# Shaping a minibinder for a UPF0102 protein

Let's begin with a tyrosine, set in a strand between a lysine and an arginine. It belongs to our target, the UPF0102 protein SAMN02745217_01153, at a site made of strands and loops.

The target sequence: MYNKRAVGSEKEQMAAAYLTAAGYRILAANFFTRSGEVDLIAREEEALVFIEVKYRKDLQSGSPLEAIDSKKIRNICKAARYYMYINHIPEDTPCRFDVIGIVGEEVTLIRNAFDAQY

Our starting minibinder, 73 residues long: MSEERFRRLAALLLIIVFESPDPELAREAREVLREMRGRPLVLDGEEVREVRGMSPEERREEMRRLVREFRGQ

Co-folded model of the target and the binder:
């Protein structure tokens, strides 16, 4: 497979496998809207969790722990709200935004990595 | 070592591994992470931000203090 989409899918598959092992139930991947995209959507207990997957080939490519910029956060939040709307999920449902950072093959989960921005 | 201190140590080690310009310190941190293998590294975003706000010297000193506790317990 020499498809760039397949490579991105591989890192998202790594993240999904990690989350499943950590007790998350994956609901969707690559949820795309006009205004933004959410890499993974899952449930952990009662919370609806929106997950951004950040990949770096190595440490010289930058830290996967770097804060996500405000424009990206707003776009993730717009897509998250749309997901909840089309699936008839109440707006008062507990929600969280997590980040999975990947450097090479090392995976780190950051729970509650950023707050919603509207 | 308490769960709280273990989590703190993990955050310090990962920030040092990913962001320290000091290659010997980063190597030291990676070795400790290898010793912690077998326990999932799940971080909290608020703690990551707190650790990132520390000075490099403060991170190094606290990391080494917690490493001694980790290895001595």
């Amino acid at each position: 497979m020499y498809n760039k989409r397949a490579v991105g899918s591989e890192k998202e598959q790594m993240a999904a496998a990690y989350l499943t092992a950590a007790g998350y139930r994956i609901l969707a991947a690559n949820f795309f809207t006009r205004s933004g995209e959410v890499d993974l959507i899952a449930r952990e207990e009662e919370a609806l969790v929106f997950i951004e997957v950040k990949y770096r080939k190595d440490l010289q490519s930058g830290s996967p722990l770097e804060a996500i910029d405000s424009k990206k956060i707003r776009n993730i939040c717009k897509a998250a709200r749309y997901y909840m709307y089309i699936n008839h999920i109440p707006e008062d449902t507990p929600c969280r935004f997590d980040v999975i950072g990947i450097v090479g093959e090392e995976v780190t989960l950051i729970r509650n990595a950023f707050d919603a921005q509207y | 070592m308490s769960e709280e201190r273990f989590r703190r140590l993990a955050a310090l080690l990962l920030i040092i591994v990913f962001e320290s310009p000091d290659p010997e310190l980063a190597r030291e941190a990676r070795e400790v992470l290898r010793e912690m293998r077998g326990r999932p590294l799940v971080l909290d975003g608020e703690e990551v931000r707190e650790v990132r706000g520390m000075s490099p010297e403060e991170r190094r000193e606290e990391m080494r203090r917690l490493v001694r506790e980790f290895r001595g317990q």

At the outset, the binder's first helix lies against target L59 and L65, while its short strand pairs with the backbone of target L109 and R111. Each candidate is compared with the best design so far, the parent sequence. All structures and binding effects here come from computation, not experiment.

## 1. Positions 19 and 26

We start with E to T at position 19 and A to L at position 26, and the modelled interface improves. In the first helix, E19 only grazes target S63, and T19 only grazes target P64. In the second, A26 has no steady partner, whereas the longer L26 reaches target L59, a natural hydrophobic match.

The binder also shifts. Its F18 trades target L59 and P64 for K54 and Y55, its V17 gains target V103, and its I15 leaves target L65. We cannot credit either substitution alone, and both carry forward.

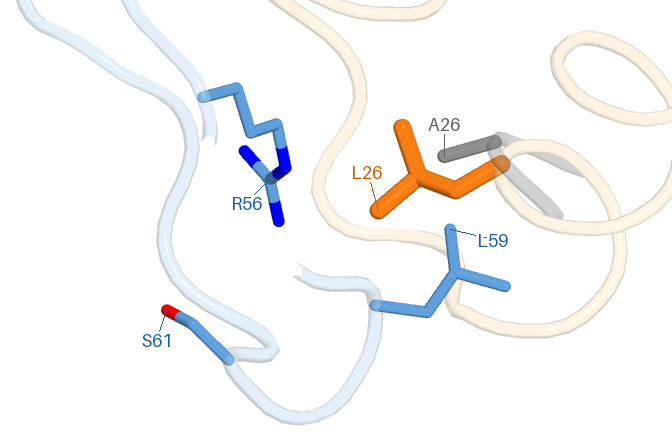
A to L at position 26, with the old binder laid onto the new pose: old side chain gray, new one orange, and target R56, L59 and S61 blue. These views use one predicted model apiece and draw its polar contacts as dashes; some don't hold up in repeat predictions, and the text doesn't count them.

## 2. Positions 37 and 43

With R to Q at position 37 and L to F at position 43, the candidate is a far poorer predicted binder. In the parent sequence, loop residue R37 forms a salt bridge with target E106, and strand residue L43 rests on target T108 while pairing with L109 and R111. The candidate cannot be placed reliably. Lost charge, added bulk or both could be responsible, and we keep neither substitution.

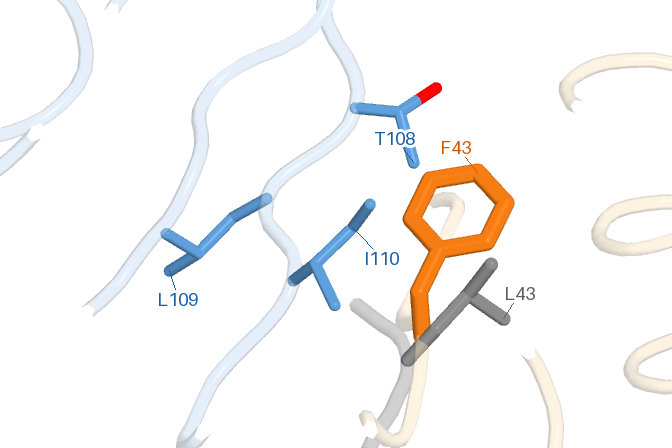
L to F at position 43, laid onto the earlier pose beside target T108, L109 and I110.

## 3. Position 18

F to L at position 18 underperforms badly in silico. From the first helix, F18 nestles among target K54, Y55, R56, L65, G101 and V103. With leucine, no dependable binding arrangement emerges, suggesting that a smaller hydrophobic group cannot replace the broad ring. F18 stays.

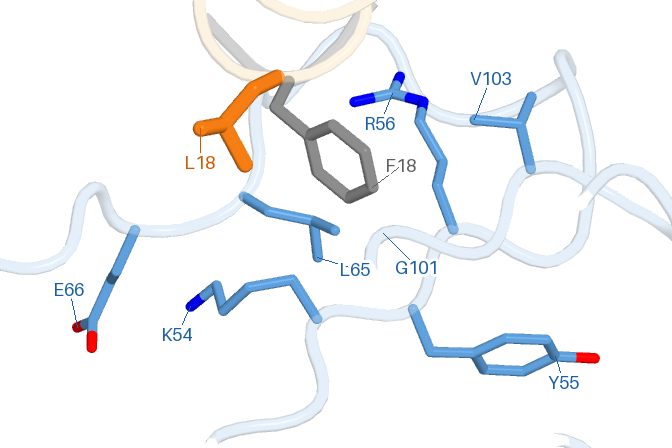
F to L at position 18, laid onto the earlier pose among target residues including K54, Y55, R56 and L65.

## 4. Position 45

Now take G to L at position 45: the modelled interface deteriorates sharply. G45, in the binder's third helix, makes a backbone hydrogen bond with target R111, while the candidate's placement is uncertain. Glycine permits close approaches and unusual backbone angles, either of which may be needed here. We keep it.

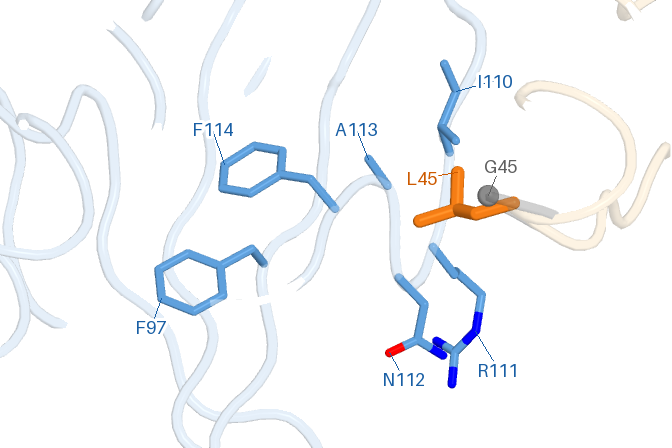
G to L at position 45, laid onto the earlier pose near target F97 and I110 through F114.

## 5. Position 30

R to Q at position 30 gives a better predicted binder. R30, in the second helix, lies against target L59. Glutamine keeps that contact and adds target V103, while binder R34 comes to rest on target E106. A shorter, neutral side chain plausibly sits more comfortably beside this hydrophobic pair. Q30 joins the parent sequence.

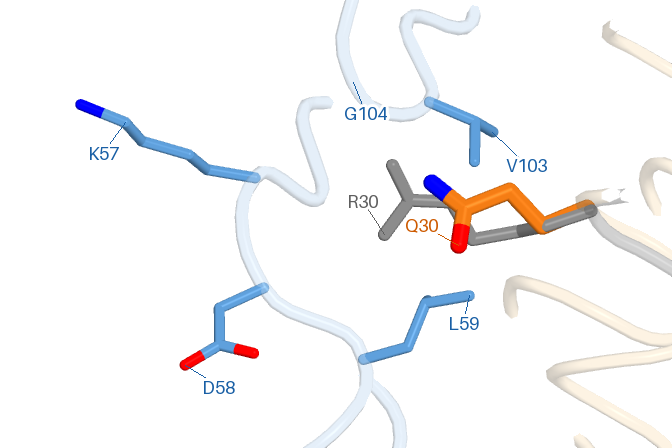
R to Q at position 30, with target K57, D58, L59, V103 and G104.

## 6. Position 20

The candidate with S to W at position 20 is predicted to bind worse. This loop serine just brushes target P64, and tryptophan, for all its size, just brushes target R56. Elsewhere, binder L26 gains packing against target R56, and binder R37 gains a salt bridge with target E106. These contacts don't explain the setback. Serine remains.

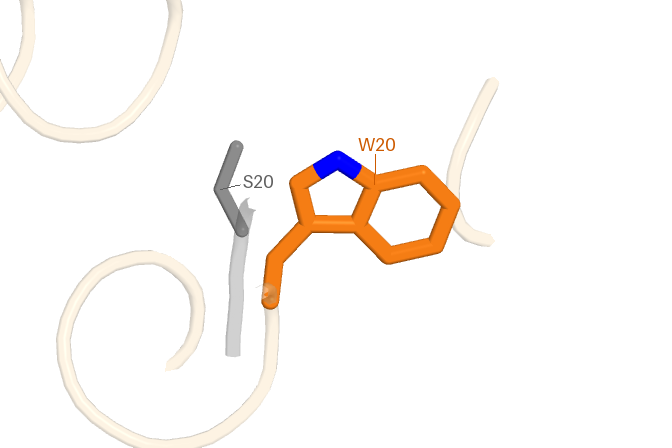
S to W at position 20, with no target residue near enough to draw.

## 7. Position 41

L to R at position 41 outperforms the parent sequence by a wide margin in silico. In the binder's strand, L41 lies against target T108 and pairs with the backbone of L109. Arginine preserves both interactions, then adds a salt bridge to target E106 and hydrogen bonds to T108 and the V107 backbone.

Why might it fit? Its long stem can pack much as leucine does, while its charged tip serves the polar groups along the target's strand. Binder L14 also gains target G101, and binder L33 and R37 engage target E106 by packing and a salt bridge, respectively. R41 carries forward.

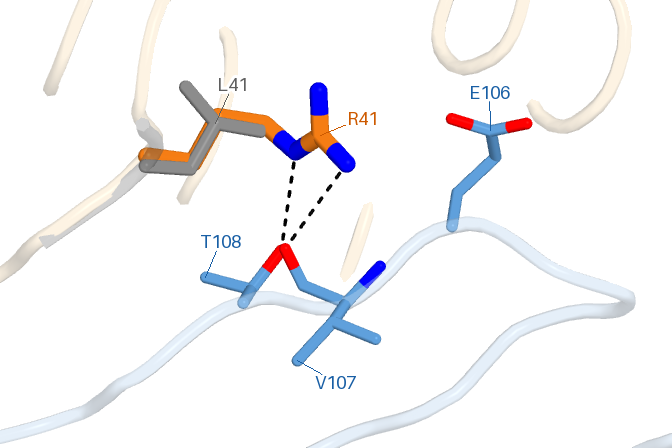
L to R at position 41, with target E106, V107 and T108.

## 8. Position 18

We return to F to L at position 18, now with Q30 and R41 present, and the candidate is predicted to bind far worse. Leucine retains target L65 but gives up K54, Y55, R56 and V103, and binder L14 loses target G101. New links from binder R37 to target E105 and from binder R41 to target Y18 do not compensate. The ring's broad packing still appears necessary, and F18 stays.

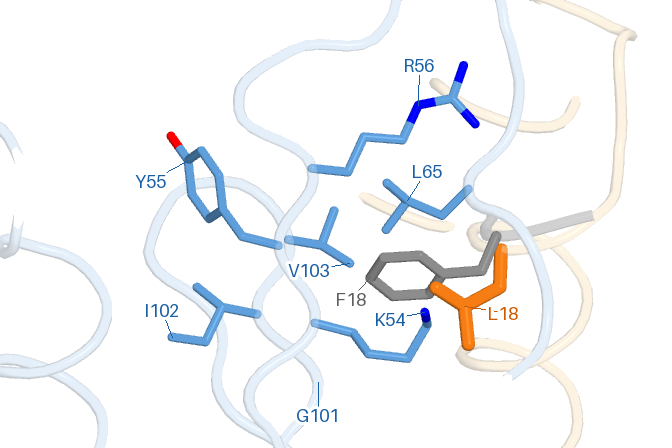
F to L at position 18, with target K54, Y55, R56, L65 and G101 through V103.

## 9. Position 18

What about F to Y at position 18? It is a poorer predicted binder. Tyrosine keeps packing against target K54 and L65 and makes hydrogen bonds with their backbones, but loses Y55, R56 and V103. Binder L14 again leaves target G101. Keeping a ring may explain why this costs less than leucine, although the hydroxyl seems to change how that ring sits. We retain phenylalanine.

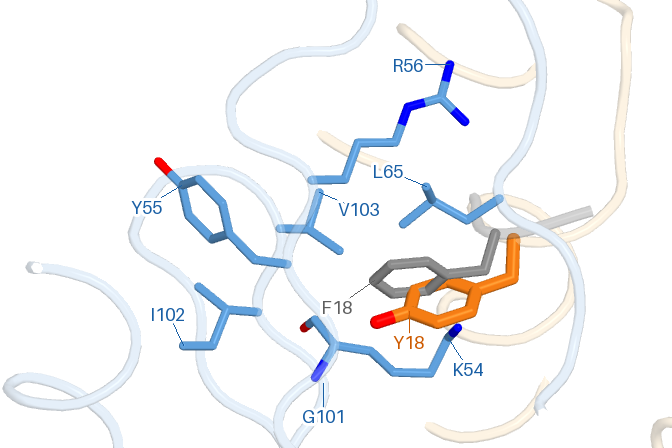
F to Y at position 18, with target K54, Y55, R56, L65 and G101 through V103.

## 10. Position 19

With T to L at position 19, the modelled interface deteriorates greatly. T19 hardly meets target P64, whereas L19 makes a backbone hydrogen bond with target I68. Binder F18 and L43 gain target I102 and I110, respectively, but binder L14 loses target G101, and binder L33 and R34 leave target E106. The larger hydrophobic side chain may reseat the first helix at the expense of other contacts. T19 stays.

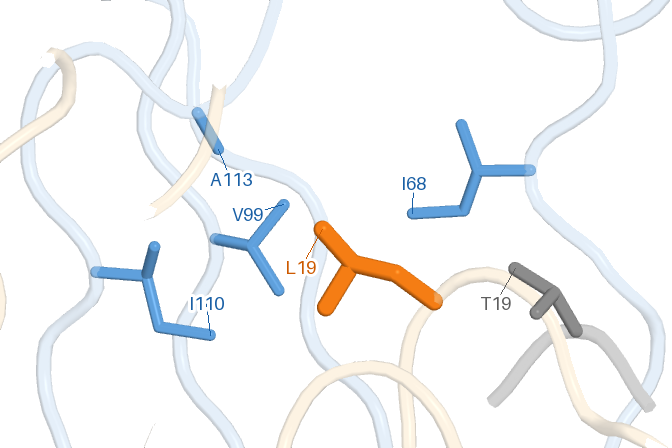
T to L at position 19, with the old binder laid onto the new pose near target I68, V99, I110 and A113.

## 11. Position 18

F to I at position 18 underperforms severely in silico. Isoleucine abandons the ring's partners for target S63 and E66. The binder shifts, its L14 moving from target G101, T108 and I110 to S63, P64 and L65. A branched aliphatic side chain apparently cannot hold the helix where a flat ring does. The parent sequence stands.

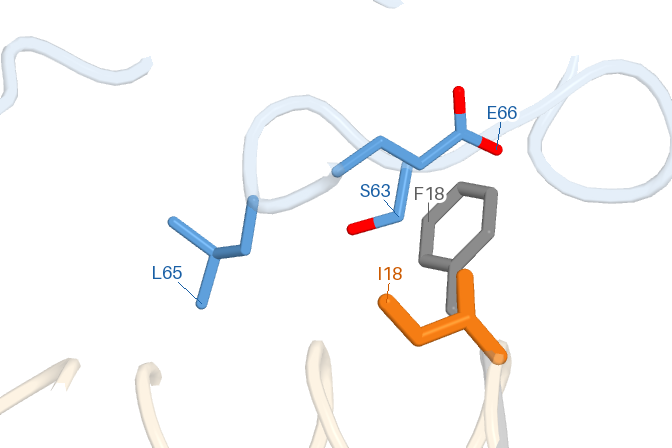
F to I at position 18, with the old binder laid onto the new pose near target S63, L65 and E66.

## 12. Position 20

S to V at position 20 leaves predicted binding about the same. Serine skims target R56 and P64, and valine skims only R56. This peripheral position seems to tolerate a small substitution better than it does tryptophan, but with no clear gain, S20 remains.

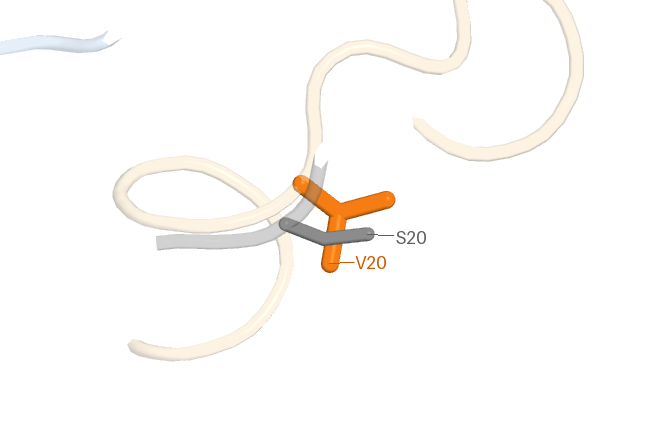
S to V at position 20, with no target residue within drawing distance.

## 13. Positions 26 and 41

Combining L to A at position 26 with R to P at position 41 gives a poorer predicted binder. By now L26 only grazes target R56 and L59, and alanine actually settles against L59. Proline, however, loses arginine's salt bridge and hydrogen bonds, retaining only slight contact with target T108 and L109. It has neither a charge nor a backbone NH to donate.

Binder G38 and L43 gain contacts, but binder R34 and R37 lose their hold on target E106, and binder L14 leaves target G101. Proline is the likelier cause, though the pair cannot prove it. Neither substitution is kept.

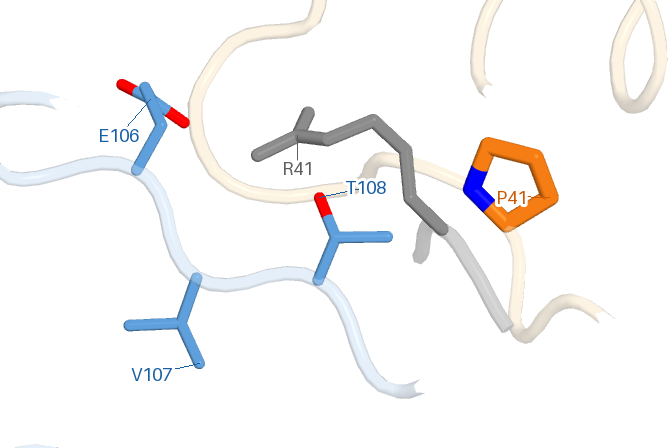
R to P at position 41, with target E106, V107 and T108.

## 14. Positions 21 and 37

Next come P to D at position 21 and R to G at position 37, and the modelled interface deteriorates. Both sit in loops. D21 rests against target P64, which proline only brushes, while G37 scarcely reaches target E106 and forfeits the salt bridge. That loss may matter, as may looser loops, but we cannot separate the effects. Both substitutions are dropped.

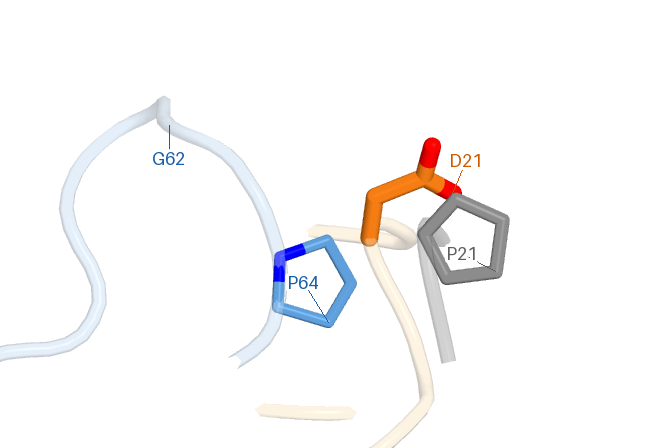
P to D at position 21, with target G62 and P64.

## 15. Position 43

The candidate carrying L to R at position 43 is predicted to bind much worse. L43 lies against target T108 and pairs with the backbone of L109 and R111. Arginine makes no lasting contact, and the binder adopts a different pose. Leucine's compact, nonpolar side chain probably helps keep the strands aligned, and it stays.

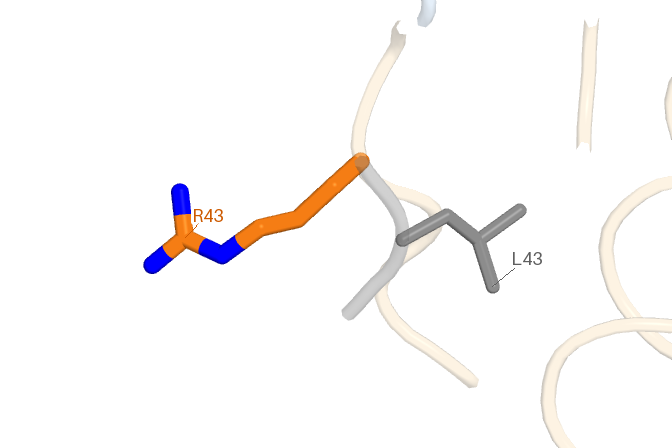
L to R at position 43, with the old binder laid onto the new pose and no target residue near enough to draw.

## 16. Position 37

R to D at position 37 underperforms in silico. Aspartate still touches target E106, but the salt bridge gives way to neighbouring negative charges. Lost attraction and added repulsion are the likely explanation, consistent with the paired candidates that put glutamine or glycine here. R37 is retained.

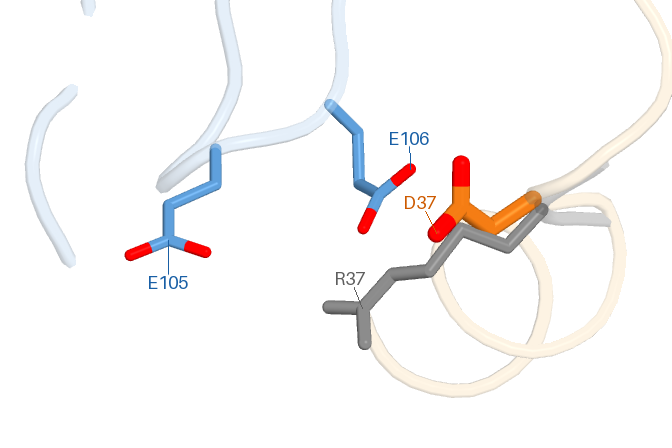
R to D at position 37, with target E105 and E106.

## What this target wants

The best design overall carries E to T at position 19, A to L at position 26, R to Q at position 30 and L to R at position 41. It is a far better predicted binder than the start, and its interface is modelled with confidence.

Its sequence: MSEERFRRLAALLLIIVFTSPDPELLREAQEVLREMRGRPRVLDGEEVREVRGMSPEERREEMRRLVREFRGQ

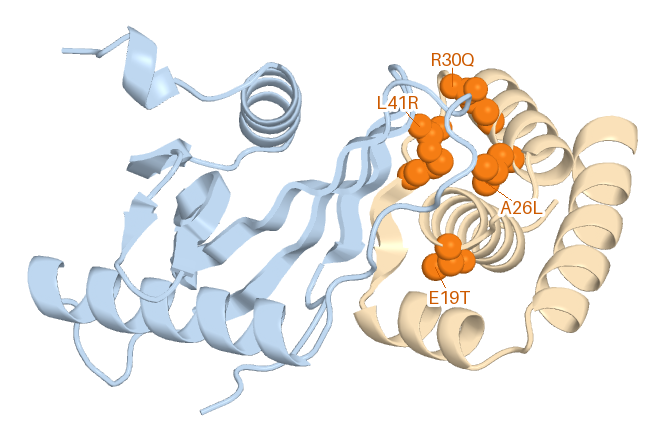
The whole final complex, with the target pale blue, the binder pale orange and side chains that differ from the start as orange spheres.

So what do we take away? The predictions favor phenylalanine at binder position 18, spanning target K54, Y55, R56, L65 and V103, supported by the binder's hydrophobic L14 and V17 and neutral Q30. They favor a binder strand paired with target L109 and R111, with leucine at 43 and glycine just beyond at 45. And around target E106, they favor positive charge, supplied by arginines at binder positions 37 and 41. Binder T19 and L26 bring their gain as a pair, so their separate shares remain uncertain.

The same predictions argue against aliphatic side chains or an added hydroxyl at binder position 18, leucine at 19 or 45, tryptophan at 20, negative charge at 37, arginine at 43 and probably proline at 41. In short, they favor leaving the ring and the strand pairing intact, and adding charge where the target offers it a partner.